A leucine on a β-strand near the N terminus sits at the heart of this site, offering a partner both its backbone for hydrogen bonding and its side chain for packing. It belongs to the target, a JAB domain-containing protein from Actinomycetes.

Target sequence: MTPLAKVLEVAPDVLATIGEAAGAAHPCETGGLLLGWWDDGQVVVRHAIEVQDPEATHTSWVRVESTAQAALEKALDRLPHPWLGYVGDWHSHPAACGASSQDITSIQHASDQYEQPLVLLVHRADDLVEAVVTESAKHALMHGLLSETLEKESS

The starting design is a 77-residue minibinder: SAEELLRNARVLAVNPGVGESIVIIQASNGTIYVRQIIDPVNPYKLSPEELARHKREVRRLALRILREYLERKERRQ

In silico complex, binder last:
Amino acid sequence: MTPLAKVLEVAPDVLATIGEAAGAAHPCETGGLLLGWWDDGQVVVRHAIEVQDPEATHTSWVRVESTAQAALEKALDRLPHPWLGYVGDWHSHPAACGASSQDITSIQHASDQYEQPLVLLVHRADDLVEAVVTESAKHALMHGLLSETLEKESS
Amino acid sequence: SAEELLRNARVLAVNPGVGESIVIIQASNGTIYVRQIIDPVNPYKLSPEELARHKREVRRLALRILREYLERKERRQ
Repeated sequence: MTPLAKVLEVAPDVLATIGEAAGAAHPCETGGLLLGWWDDGQVVVRHAIEVQDPEATHTSWVRVESTAQAALEKALDRLPHPWLGYVGDWHSHPAACGASSQDITSIQHASDQYEQPLVLLVHRADDLVEAVVTESAKHALMHGLLSETLEKESS
Repeated sequence: SAEELLRNARVLAVNPGVGESIVIIQASNGTIYVRQIIDPVNPYKLSPEELARHKREVRRLALRILREYLERKERRQ
């Protein structure tokens, strides 16, 4: 048995942040950015930050690029880890559904600019979080590997 | 340390598939690790007893690989 890749590491306060933001925005969607780094073939997710979309509804949340960039810069000024950078996106659904095909296509297009995978985390209304990890344009997309729903822990 | 993170770790899922298995592990501090184990096994061709053995082997391998990763990470610090 020979493993070829480690996949994903998610810090516990990431899930707490996403869940709190999703609950506060319900029944509207909300979303934001994931911060972390790539380490030894895996994506490390250390922080989630919320990025407001004043146009968000129960069916949409749109990442406005200038707003997202400003939020990223503010977060990096506040969070001193020297490797910290953008590693993906998150958003919430007001129903018990995970990432759509459009969501997966969007994060894959974003990942084309990176040599490492990007992560999409989708918070479902039943408090489960689905993770999708993409590959760069130089690697095969790992769809089947990365559709697994992460179980949310109370703690 | 790696030992502290894994002492009370929980394996939340072992999802075998054709040519790969996904293992989801929650460490003692709540961190979630998702691991891909790639091998030539087709779990749908296994008897129930063979499948149970395969899942135990994948679980053990995933934990070992995670421990080795965490130990390397410690040495870099």

The binder's third strand pairs with target Leu8 and Val10, while its second helix faces target Glu9, Asp39, Asp40 and Gln42. All structures and binding outcomes here are computed, not measured. Each variant is built on and compared with the working design, the best sequence so far.

The first variant is Val34→Glu/Arg72→Ala. Binder Val34, on the third strand, pairs with the backbone of target Leu8 and packs against it, while the helical Arg72 forms a salt bridge with target Asp40. The modelled interaction gets much weaker, and no reliable pose emerges. Burying a carboxylate beside a leucine is probably costly, though the lost salt bridge may also matter.

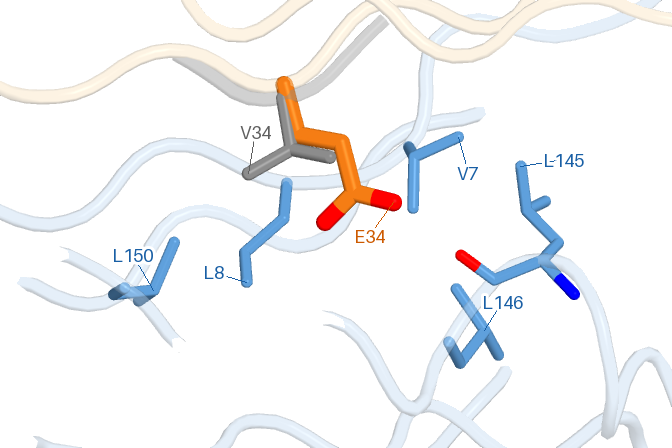
Val34→Glu overlaid on the working design's pose near target Val7, Leu8 and Leu146, with the old side chain gray, the new one orange and target residues blue. These views use one predicted model apiece and draw its polar contacts as dashes; a bond that most other predictions lack is treated as absent in the text.

Gln36→Ile changes a third-strand residue that only grazes target Ala5 and Met142. The result is a weaker modelled interaction, with the binder's placement uncertain. Such faint starting contacts do not explain the loss.

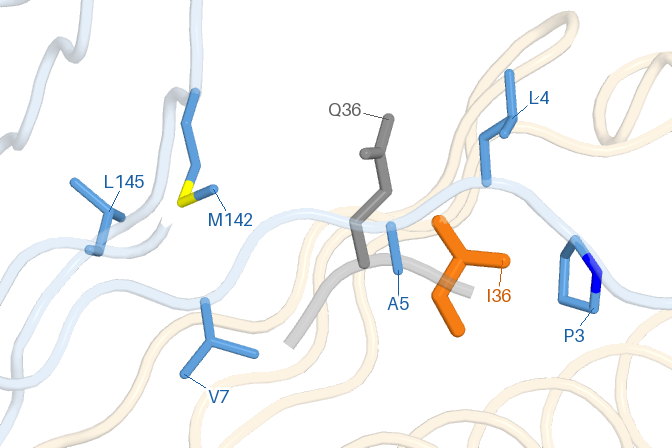
Gln36→Ile beside target Ala5, Val7 and Met142.

On the same strand, Tyr33→Arg replaces a ring that lies against target Glu9. The modelled interaction weakens sharply, leaving no dependable complex to inspect. Although arginine could pair with glutamate, the ring's packing seems to be worth more here than an opposite charge.

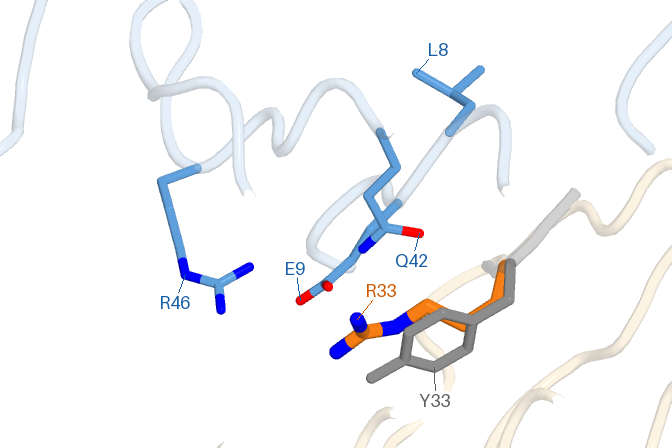
Tyr33→Arg laid onto the working design's pose, with target Leu8, Glu9 and Gln42.

Tyr69→Lys alters the second helix, where the tyrosine hydrogen-bonds to target Asp39 and Gln42 and rests against both, as well as Asp40. This variant's modelled interaction is far weaker and its pose unresolved. A flexible lysine presumably cannot replace the broad ring and its hydroxyl, even beside acidic residues.

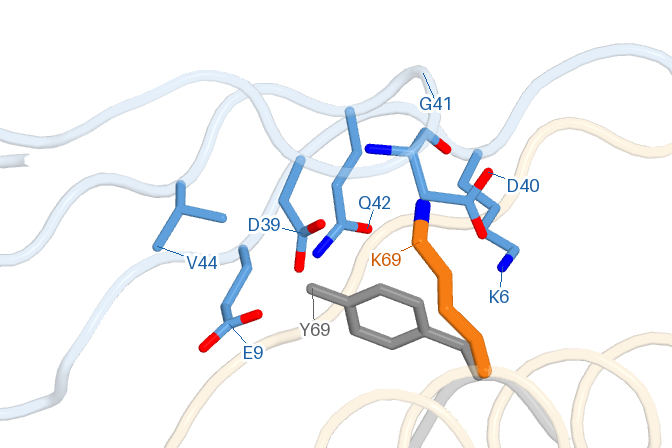
Tyr69→Lys overlaid on the working design's pose near target Asp39, Asp40 and Gln42.

Asn15→Met/Arg72→Ala changes a first-strand residue that brushes target Glu148, along with the arginine that pairs with target Asp40. The modelled interaction gets much weaker, with no clear binding arrangement. Both variants lacking Arg72 fare poorly, which hints that its salt bridge helps, but neither isolates it.

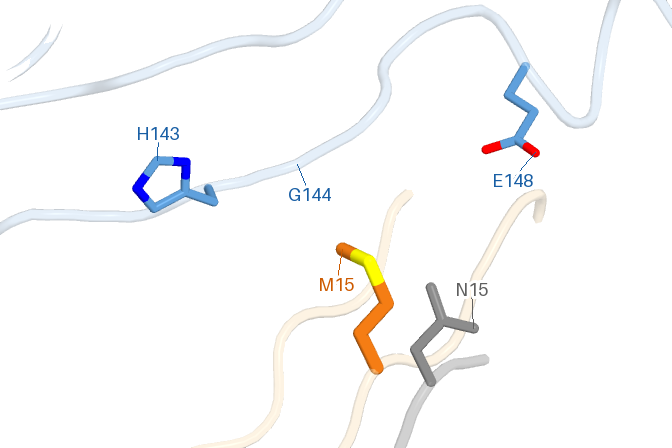
Asn15→Met with target His143, Gly144 and Glu148.

In Glu20→Leu/Ile32→Leu, the second-strand glutamate has no lasting target contact, and the third-strand isoleucine pairs with the backbone of target Val10. A large weakening of the modelled interaction follows, and the pose becomes unreliable. Leucine can make the same backbone bond but favors strands less than β-branched isoleucine does. Either that or the loss of Glu20 could be responsible.

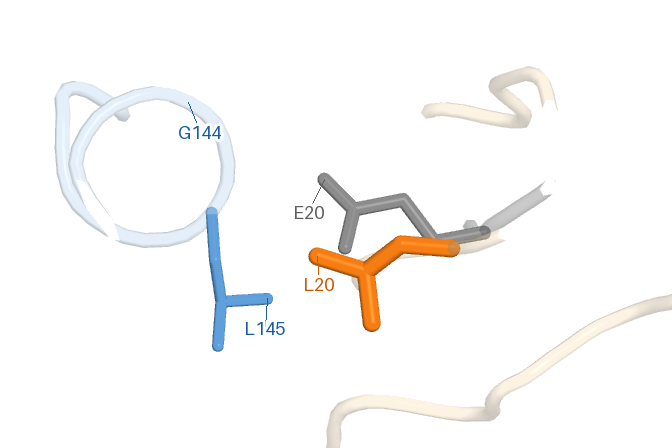
Glu20→Leu laid onto the working design's pose near target Gly144 and Leu145.

Asn15→Ser/Leu66→Ala shortens the asparagine near target Glu148 and a second-helix leucine that makes no steady contact with the target. The modelled interaction is much weaker, without a trustworthy pose. The contacts offer little explanation, though Leu66 may support the binder's own fold.

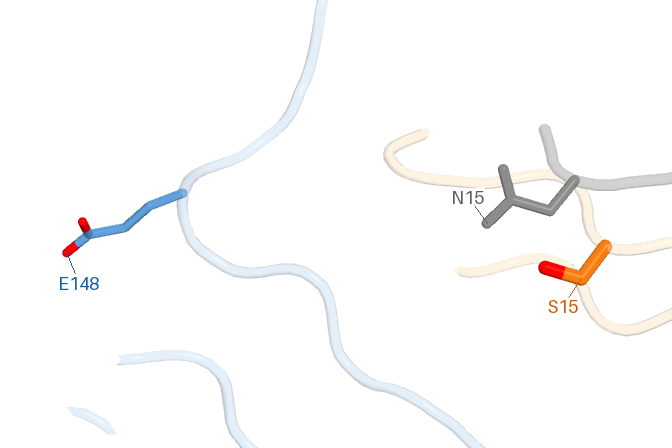
Asn15→Ser beside target Glu148.

Arg76→Val removes a salt bridge between the binder's C-terminal loop and target Asp39. The modelled interaction stays about the same. Valine makes no stable contact, but binder Lys73 switches from target Glu9 to Asp39, which may compensate. Binder Ile37 also gains packing with target Leu4, while binder Tyr69 loses it with target Asp40. The mutation is not kept.

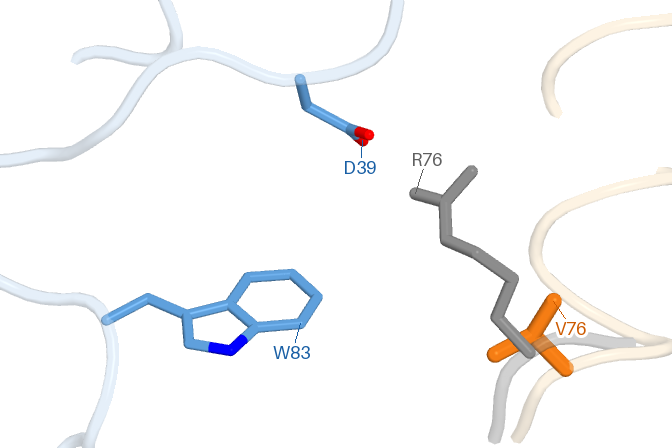
Arg76→Val with target Asp39 and Trp83.

Asn15→Ser/Tyr33→Arg alters both the light touch on target Glu148 and the ring against target Glu9. The modelled interaction becomes far weaker, and no convincing pose is found. Tyr33→Arg does similar damage alone, so it could account for the result. The starting sequence remains the working design.

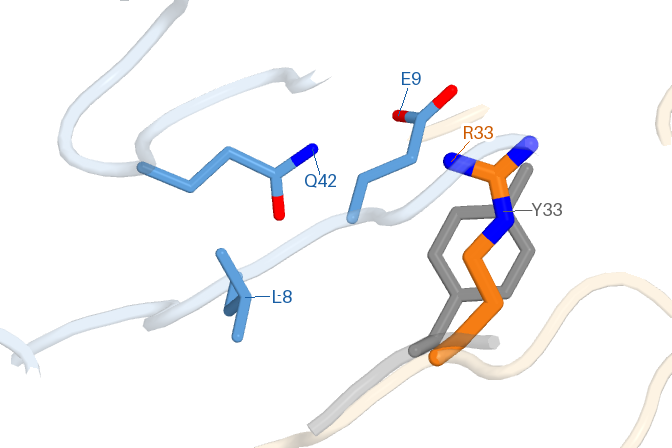
Tyr33→Arg from the double variant, overlaid on the working design's pose near target Leu8, Glu9 and Gln42.

Val34→Met/Arg35→Leu changes neighbors on the third strand: the valine sits against target Leu8, and the arginine hydrogen-bonds to target Gln42. The modelled interaction gets much stronger, and this variant becomes the working design.

Met34 keeps the backbone bond and packing with target Leu8 and also reaches target Ala131, Met142, His143, Gly144 and Leu146. Leu35 lies against target Val7. The pose shifts, so binder Ile65 meets target Thr2 and Ala5, while binder Tyr69 trades its hydrogen bonds and its contact with target Asp40 for packing against target Val7. Nonpolar side chains plausibly suit this greasy stretch of target, but the pair cannot show which mutation matters more.

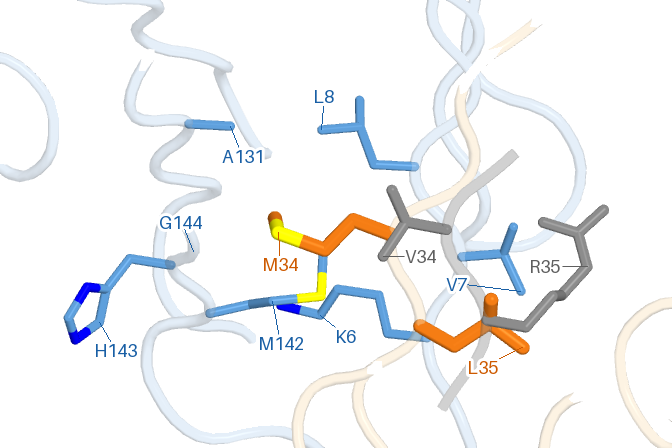
Val34→Met/Arg35→Leu among target Val7, Leu8, Ala131 and Met142.

Met34→Val/Ile38→Thr shortens that far-reaching methionine and replaces a third-strand isoleucine whose backbone pairs with target Leu4. There is little change in the modelled interaction, and the working design stands. Both backbone bonds survive, though Val34 packs against just Leu8 and Met142 of the target. Methionine's extra contacts may therefore matter less than they appear to, pointing to Leu35 in the earlier gain, unless Thr38 offsets a loss.

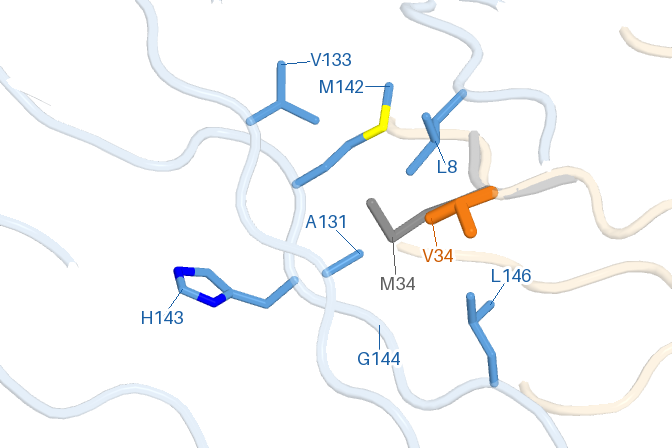
Met34→Val with target Leu8, Ala131, Met142 and Leu146.

Ile24→Leu reshapes a second-strand side chain that skims target Leu145 and Leu146. The modelled interaction holds level, so the mutation is left behind. Leucine packs against target Leu146 and Ser147, and binder Gln36 gains a hydrogen bond to the backbone of target Leu141. Either isomer seems adequate here, and added contacts need not mean better predicted binding.

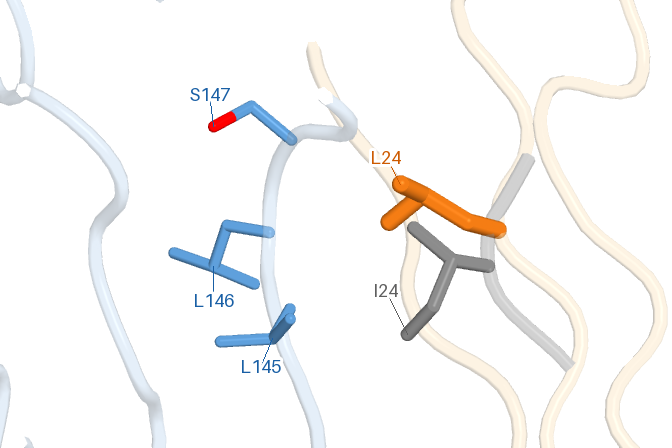
Ile24→Leu beside target Leu145, Leu146 and Ser147.

Nearby, Ile22→Ala trims a side chain that rests on target Met142. This weakens the modelled interaction. Alanine makes no lasting contact, and although binder Gln36 again bonds to target Leu141, that apparently cannot make up for the lost hydrophobic packing.

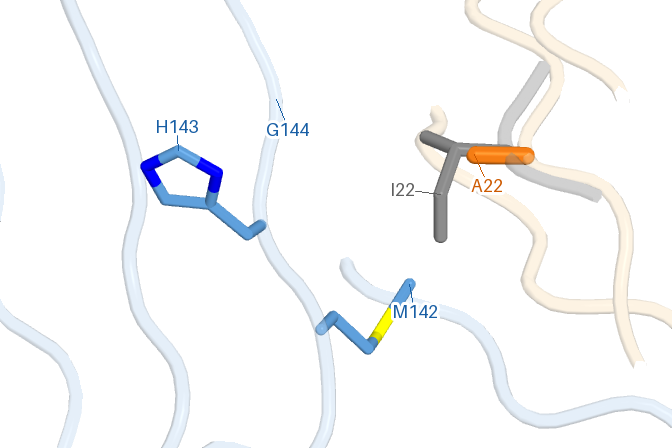
Ile22→Ala with target Met142, His143 and Gly144.

Ile38→Pro changes the residue whose backbone hydrogen-bonds to target Leu4. The modelled interaction gets stronger, and the mutation joins the working design. Proline, which has no amide hydrogen, packs against target Leu4 in place of that bond. Binder Gln36 bonds to the backbone of target Leu141, and binder Glu68 packs and hydrogen-bonds with target Thr2, while binder Leu35 loses its contact with target Val7. The rigid ring may settle this part of the strand in a shape that favors the new contacts.

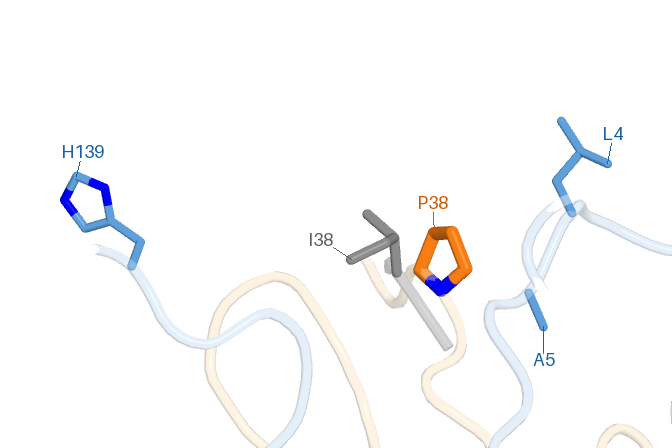
Ile38→Pro near target Leu4, Ala5 and His139.

Leu12→Ser puts a small polar residue on the first strand, where leucine leans on target Ser147. The modelled interaction is essentially unchanged, and Leu12 stays. Serine loses the contact, while binder Met34 regains one with target Ala131, suggesting that this packing is dispensable or easily offset.

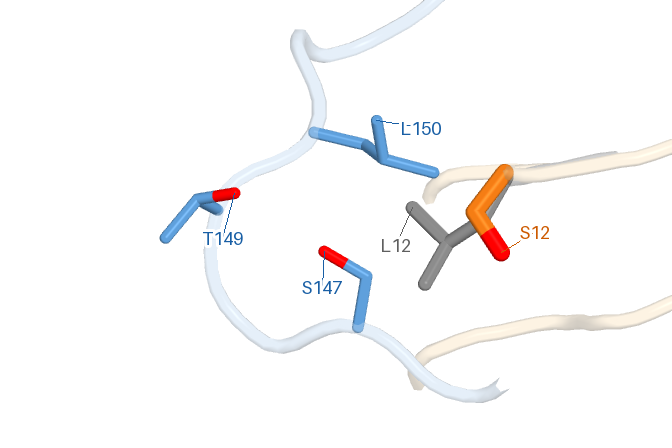
Leu12→Ser beside target Ser147, Thr149 and Leu150.

Tyr33→Val/Met34→Asp replaces the ring against target Glu9 and the methionine nestled among target Leu8, Met142, Gly144 and Leu146. The modelled interaction comes out far weaker, with no credible pose. Aspartate is a poor strand former and would bring charge into a nonpolar patch, echoing Glu34, but losing Tyr33 may also contribute.

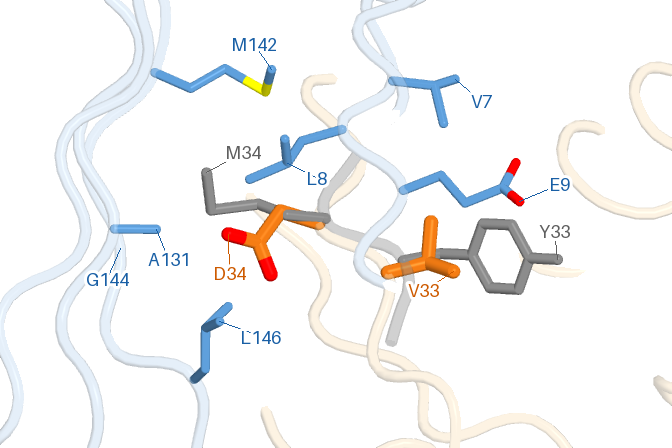
Tyr33→Val/Met34→Asp overlaid on the working design's pose near target Leu8, Glu9, Met142 and Leu146.

The best design overall carries Val34→Met/Arg35→Leu/Ile38→Pro, and its modelled interaction is much stronger than that of the starting design, with a confidently predicted interface.

Final sequence: SAEELLRNARVLAVNPGVGESIVIIQASNGTIYMLQIPDPVNPYKLSPEELARHKREVRRLALRILREYLERKERRQ

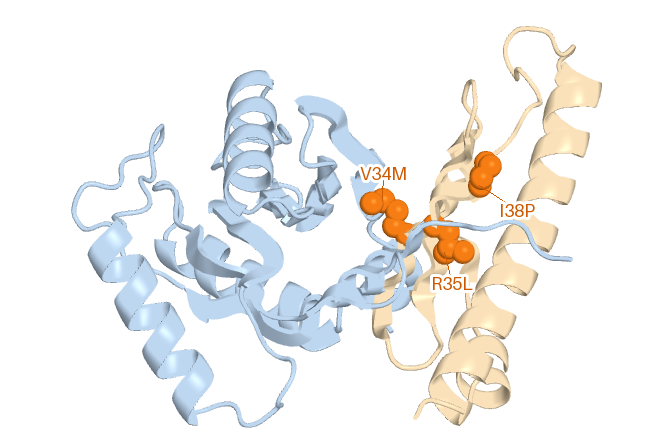
The whole final complex, with the target pale blue, the binder pale orange and the side chains of Val34→Met/Arg35→Leu/Ile38→Pro as orange spheres.

For this target, the predictions favor a binder strand that pairs through positions 32, 34 and 36 with the backbones of target Val10, Leu8 and Lys6. Along it, they prefer tyrosine at 33 against target Glu9, nonpolar methionine or valine at 34 with leucine at 35, glutamine at 36 to reach the backbone of target Leu141, and proline at 38 against target Leu4. The neighboring strand does best with a sizable hydrophobic residue at 22 and accepts isoleucine or leucine at 24. On the binder's helix, Leu61, Ile65 and Glu68 cover the target's N terminus, Tyr69 engages target Val7, Glu9 and Gln42, and Lys73 pairs with target Glu9.

Binder positions 12 and 76 tolerate the substitutions tried. The predictions disfavor trading Tyr33 or Tyr69 for a positive charge, placing isoleucine at 36 or shrinking Ile22. Acidic residues at 34 and the removal of Arg72 also look unfavorable, though that evidence comes only from paired mutations.